The target is a protein from Actinomycetota that carries a putative pyridoxamine 5'-phosphate oxidase domain; the sequence here may be just one domain of it. Its site is formed mainly by beta strands, with hydrophobic side chains bordered by polar and charged ones.

Target sequence: MSVRIDPTQVAGAVARRPFAYVITVSSDDGPHVRAVVAQWLGESFVARVGRRTTNNVEETGTATIVWPPLSVGERRHEYDDHTVIADCSAKCRDNGDSHELTAKPKGAVWHRPAK

The starting design is a 94-residue minibinder: MKVSKKEAKKALDRMWELVEELEEAAEEGDKERFKKLGKEFKEAYKIAKQTDDLRIKKYAYAAVAIVEGKKYYAKEVYGWKDEDFEDISFGFDD

Predicted structure:
């Protein structure tokens, strides 16, 4: 079951979620996934990523960010048991030994398994 | 085509049910149950990813990401070992 989140509301929706996963397309056997702390800066999420994520983003211009549900004991509100999934346009910038992802949400949902 | 949209959607739904059960098993320290559920999760993923439907693929990848995160947490916090995850690896590295 998915409930749409307006892209401009994603930052508020994930404000209590401590970290996320960045998914990018890989030419290998599966998706490439990296755990990040995604920080909202104006219009975009910013996160530190590695070379595989950077290479994938440089070729596709996109990333999907997934925020898991809050832990059971931390759930207080209606959507705290939902995963947030955001489709983003994305860029990466090389800062010496680190890479910085900038990801702007274009579409997002609250997602939970159907009963 | 490898599988129908209906088949892939059914497998995807099963994946997301298993995400919740895997989380429960990890929090309870139940390695045997986690392995058993993980194998079922992997089989469902194999079906779901064979679709041409990009939305189903995206949601399958999201489920994989959450399970990989649960594996990482179990290793770092509960001291689980690599052999506890032998049959459920999807490629988490940079």

The binder meets the site with its first and third helices and its C-terminal tail. Every structure and binding outcome here comes from computation rather than experiment. Each variant is made from, and compared with, the reference: the best design so far.

## A62E

Ala62, on the binder's third helix, rests against target Val66 and Ile85. Is the A62E variant predicted to bind more weakly or more strongly than the reference?

More weakly, most likely, and no reliable bound structure emerges. Glutamate probably brings too much bulk and an unpaired charge into a hydrophobic spot. Ala62 stays.

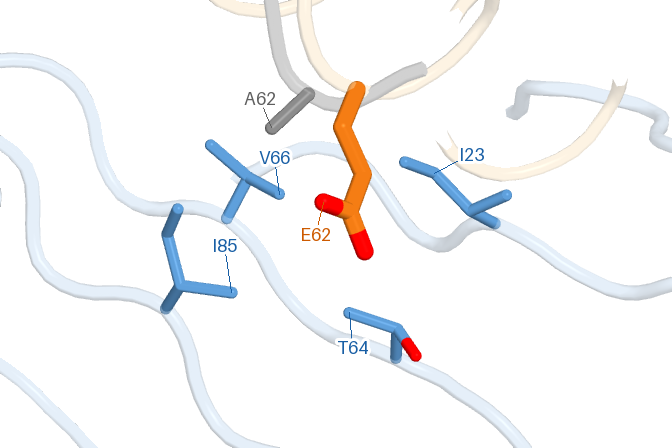
A62E near target Ile23, Thr64, Val66 and Ile85, with the old side chain gray, the new one orange and target residues blue. In every panel, a dashed line is a polar contact in that particular model; the text counts only contacts that most of the models share.

## K49Q

Lys49, on the binder's second helix, has no consistent contact with the target. Does K49Q weaken or strengthen predicted binding?

It weakens it, leaving the binder's placement uncertain. The contacts do not explain why, and the lysine is kept.

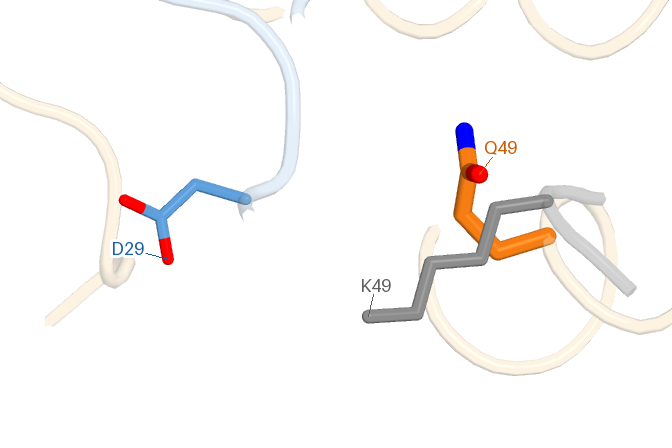
K49Q shown with target Asp29.

## K58D

Binder Lys58, on the third helix, lies against target Thr64 and forms a salt bridge with target Asp87. What is the expected affinity change for K58D?

A decrease, with no dependable pose. Aspartate cannot make that salt bridge and would probably repel Asp87. The reference stands.

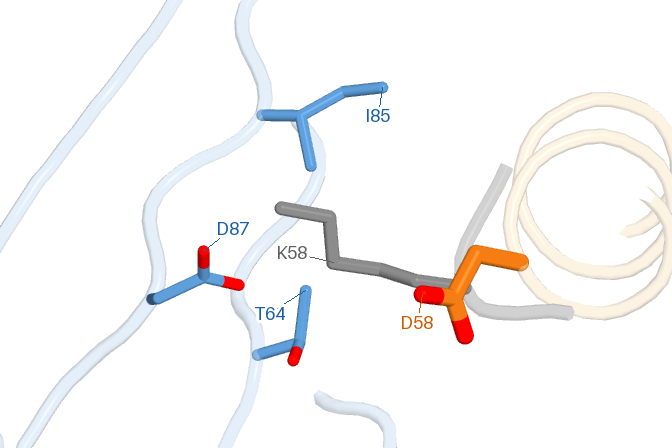
K58D beside target Thr64, Ile85 and Asp87.

## D94S

Asp94 ends the binder's tail. It hydrogen-bonds to target His32, Thr53 and the Gly50 backbone, and pairs with target Arg34. Would D94S make modelled binding weaker or stronger?

Probably neither; the two are roughly equal. Serine holds no lasting contact, which suggests that the aspartate's polar network adds little net benefit here, as can happen at a mobile chain end. The change is not adopted.

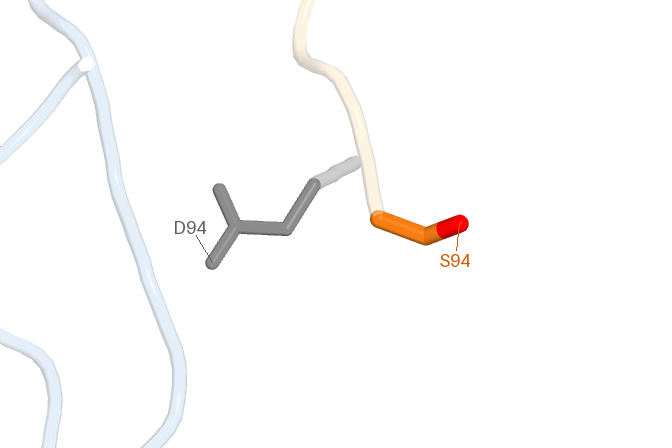
D94S, with the old binder laid onto the new pose and no target residue close enough to draw.

## K58A

K58A shortens the binder lysine that reaches target Thr64 and Asp87 to a methyl group. Does this weaken or strengthen computed binding?

It weakens it, and again the complex is poorly defined. Alanine adds no repulsion, so losing the lysine's charge and reach seems enough to hurt. Lys58 remains.

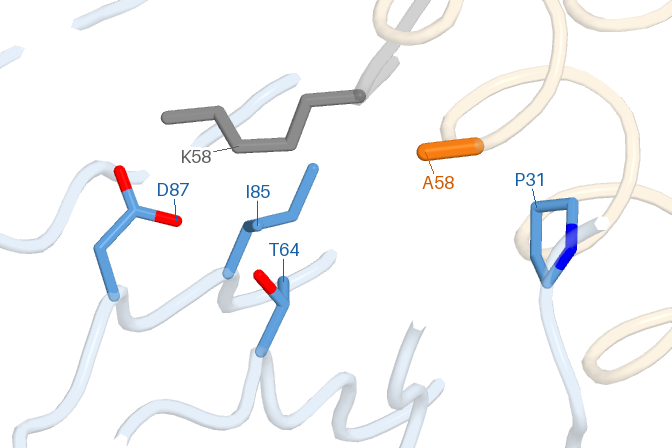
K58A among target Pro31, Thr64, Ile85 and Asp87.

## G69H

Gly69, on the binder's third helix, only grazes target Tyr21. How is affinity expected to change with G69H?

It rises sharply. Histidine nestles against target Phe19, Tyr21 and Pro68 and hydrogen-bonds to Tyr21, while binder Glu27 gains contact with target Val72. The ring probably fills space that glycine leaves empty, and replacing glycine may also steady the helix. This variant becomes the reference.

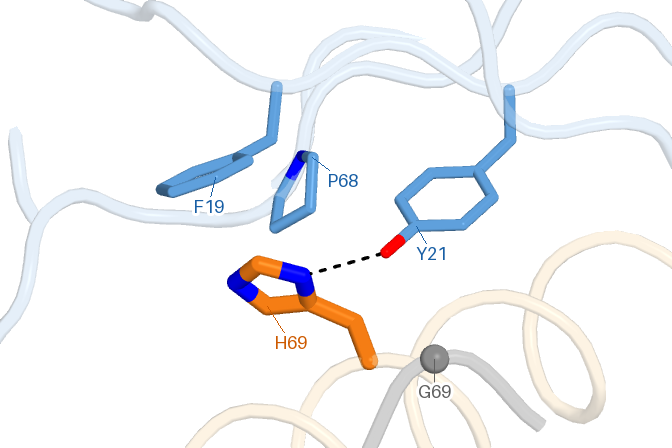
G69H with target Phe19, Tyr21 and Pro68.

## Y59A

Binder Tyr59, also on the third helix, leans on target Ile85 and His111. Should the Y59A variant bind more weakly or more strongly in the model?

Far more weakly, with no convincing bound arrangement. A methyl group presumably cannot cover the surface that the aromatic ring buries. Tyr59 is retained.

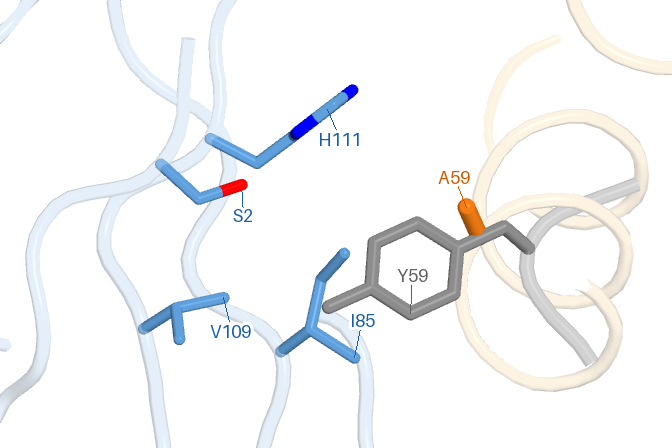
Y59A near target Ser2, Ile85, Val109 and His111.

## D93V

Asp93, in the binder's tail, has a backbone hydrogen bond with target His32 and a salt bridge with target Arg52. Does D93V weaken or strengthen predicted binding?

It strengthens it greatly. Valine settles against target Val33, and its binder neighbors Phe92 and Asp94 both gain backbone-to-backbone hydrogen bonds with that residue. Valine favors extended conformations, so it probably helps the tail pair with the target's strand, outweighing the lost salt bridge. The reference now carries G69H and D93V.

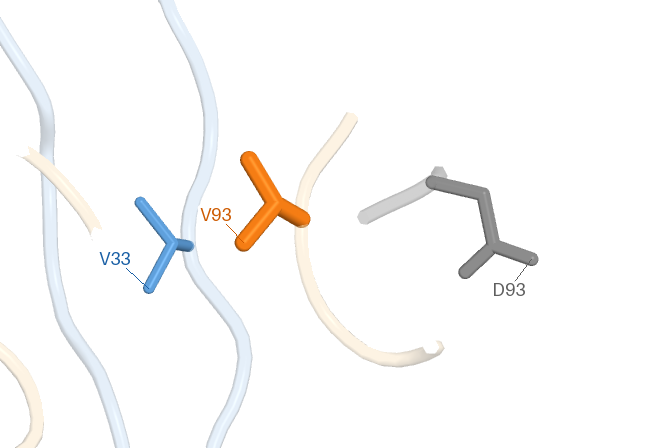
D93V beside target Val33, with the old binder laid onto the new pose.

## W16F

Trp16, on the binder's first helix, spans target Thr83, Ile85, His111 and Pro113. What is the expected effect of W16F on affinity?

A large decrease, and the model finds no trustworthy pose. Phenylalanine is still aromatic, but its single ring is probably too small for this broad patch. Trp16 stays.

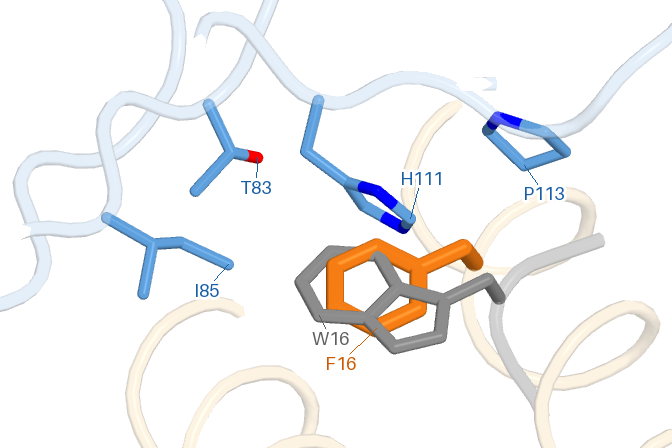
W16F with target Thr83, Ile85, His111 and Pro113.

## Y61F

Binder Tyr61, on the third helix, covers target Ile23, Val25 and Pro31. Would Y61F leave predicted binding weaker or stronger than the reference?

Weaker, most likely. Phenylalanine touches the same residues, and binder Ala62 gains contact with target Val66. The missing hydroxyl appears to matter, though the contacts do not show how. The tyrosine is kept.

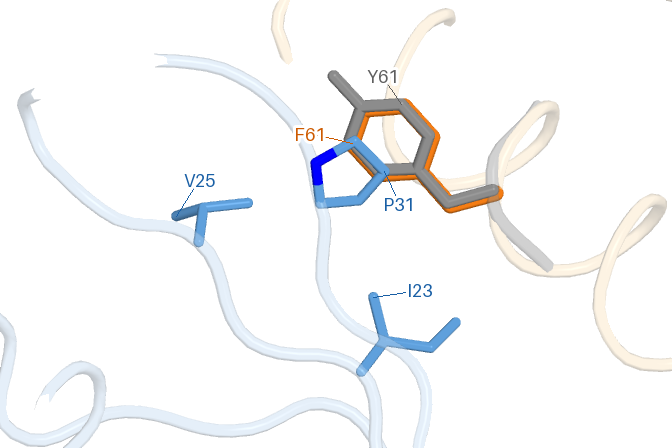
Y61F against target Ile23, Val25 and Pro31.

## E23L

Glu23, on the binder's first helix, forms a salt bridge with target Arg75. Does E23L weaken or strengthen modelled binding?

It weakens it severely. Leucine merely brushes target Pro69, and binder Glu20 also loses its salt bridge with target Arg112. There are compensations: binder Asp94 pairs with target Arg34, Ala62 meets target Val66, and Lys70 no longer sits near the like-charged Arg75. The first helix's lost charge pairs probably count for more. Glu23 remains.

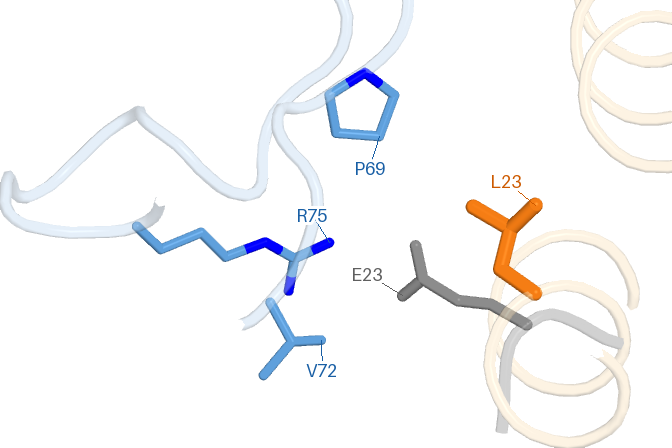
E23L near target Pro69, Val72 and Arg75.

## Y61N

Y61N puts a small polar amide where the binder's tyrosine covers target Ile23, Val25 and Pro31. What affinity change is expected?

A steep drop. Asparagine still touches Ile23 and Pro31 but misses Val25. Binder Trp16 also loses target Ile85, and binder Glu20 loses target Arg112. Since phenylalanine costs less, the ring seems important on this hydrophobic patch, with the full tyrosine best of those tried. The reference is unchanged.

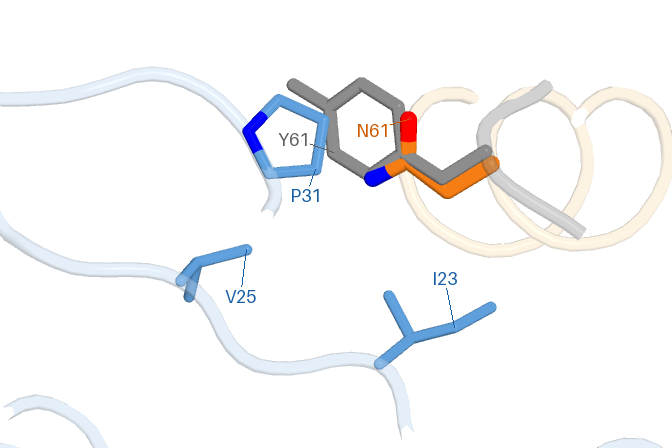
Y61N with target Ile23, Val25 and Pro31.

## H69Y

Binder His69 contacts target Phe19, Tyr21 and Pro68, with a hydrogen bond to Tyr21. Is the H69Y variant predicted to bind more weakly or more strongly?

Probably neither; it comes out about level. Tyrosine keeps contact with Tyr21 and Pro68 but gives up Phe19 and the hydrogen bond. Binder Glu23 and Ala62 gain target Val72 and Val66, respectively, while binder Trp16 loses target Ile85. Having a ring here seems to matter more than that particular hydrogen bond. His69 carries forward.

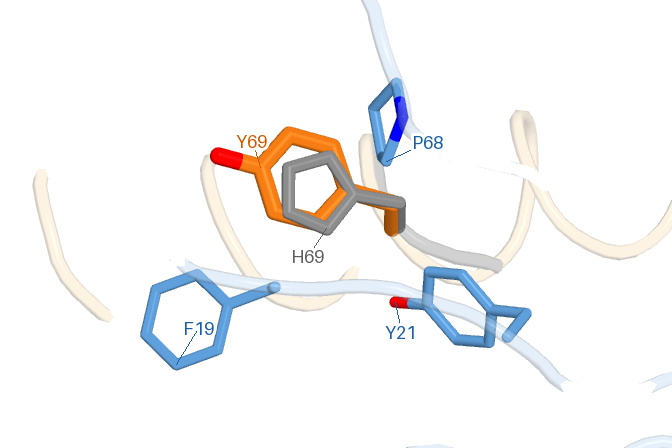
H69Y beside target Phe19, Tyr21 and Pro68.

## A65K

Ala65, on the binder's third helix, sits against target Tyr21. Does A65K weaken or strengthen computed binding?

It weakens it drastically, and no credible complex forms in the model. A long, charged side chain probably has no room on this close, largely hydrophobic face. Ala65 stays.

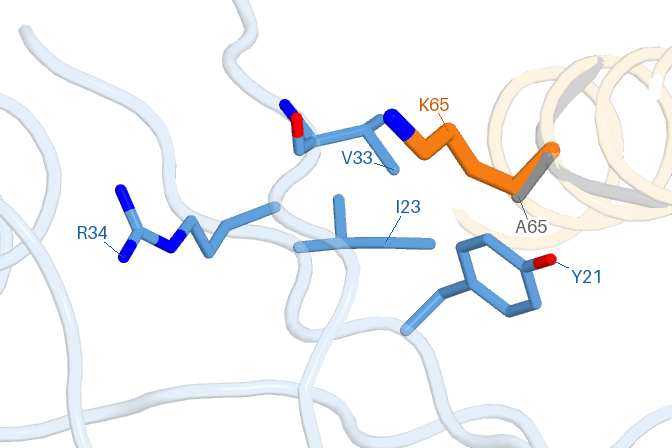
A65K near target Tyr21, Ile23, Val33 and Arg34, with the variant laid onto the earlier design's pose.

## A65I

A65I places a branched hydrophobic side chain at the same binder position, next to target Tyr21. What is the expected affinity change?

A large decrease, even though isoleucine reaches target Tyr21, Ile23, Val33 and Val66. Binder Trp16, Tyr61 and Ile66 lose target Ile85, Val25 and Val66, respectively, while binder Glu23 gains target Val72 and Ile66 gains target Pro69. The added bulk probably shifts the helix out of its fit. Together with the lysine result, this points to a size limit, and alanine is retained.

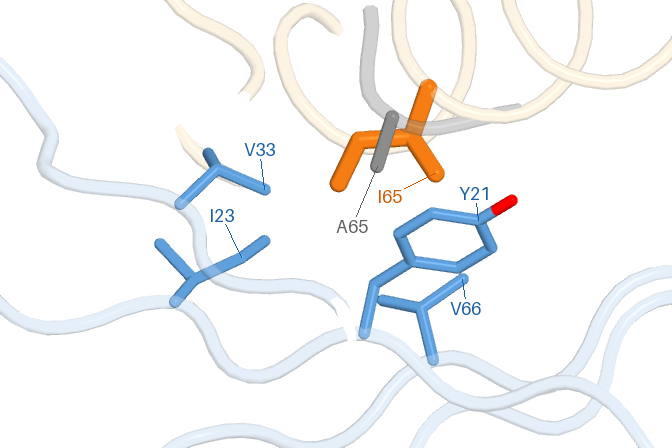
A65I among target Tyr21, Ile23, Val33 and Val66.

## D94L

In the current reference, binder Asp94 hydrogen-bonds to target His32 and pairs its backbone with target Val33. Would the D94L variant be expected to bind more weakly or more strongly?

More weakly. Leucine touches Val33, but those hydrogen bonds disappear, as does the backbone bond from binder Phe92 to Val33. Serine was tolerated before the tail made this pairing, so the cost may come from leucine disturbing it rather than from a strict need for aspartate. Asp94 stays.

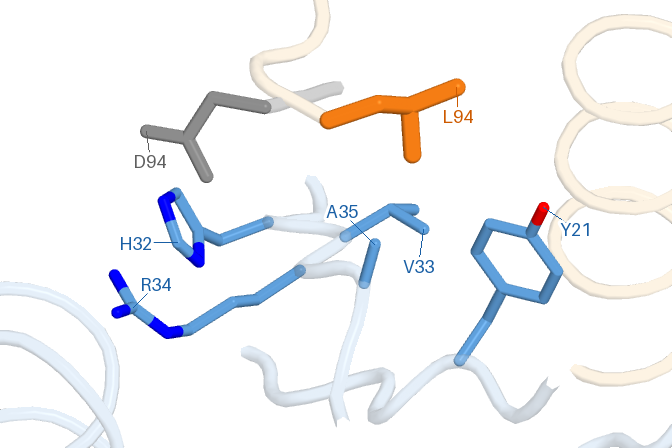
D94L with target Tyr21, His32, Val33, Arg34 and Ala35.

## A62P

Binder Ala62 now only skims target Ile23, Val66 and Ile85. Does A62P weaken or strengthen predicted binding?

It weakens it. Proline makes fuller contact with those residues, but binder Trp16, Lys58 and Ala65 lose target Ile85, Thr64 and Tyr21, respectively. Proline lacks the backbone NH that a helix relies on and probably distorts this one. The change is not kept.

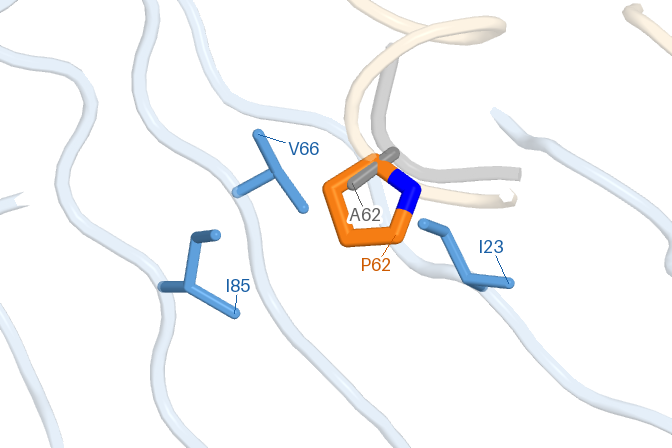
A62P against target Ile23, Val66 and Ile85.

## The final design

The best design overall combines G69H and D93V. It is predicted to bind far better than the start, with a confidently modelled interface.

Final sequence: MKVSKKEAKKALDRMWELVEELEEAAEEGDKERFKKLGKEFKEAYKIAKQTDDLRIKKYAYAAVAIVEHKKYYAKEVYGWKDEDFEDISFGFVD

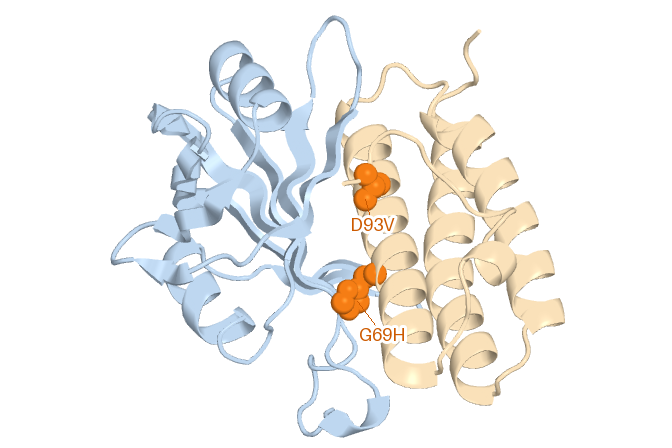
The whole final complex, with the target pale blue, the binder pale orange and the side chains that differ from the start as orange spheres.

## What this target wants

The predictions favor large aromatic side chains on the binder: Trp16 over target Thr83, Ile85, His111 and Pro113; Tyr59 beside target Ile85 and His111; and Tyr61 across target Ile23, Val25 and Pro31. Binder position 69 benefits from a ring against target Tyr21 and Pro68, with histidine and tyrosine about equal. Between these, alanine is the best option tried at binder positions 62 and 65.

They also favor complementary charges, with binder Lys58 facing target Asp87 and binder Glu23 facing target Arg75. In the tail, Val93 appears to support backbone pairing with target Val33. Binder Lys49 is worth keeping, although its role is unexplained.

The changes to avoid, on these predictions, are shrinking the aromatic anchors, removing those charge pairs, putting bulk, charge or proline at the close-set alanines, and ending the tail with leucine. Extra contact at one position seems to help only when the rest of the interface keeps its fit.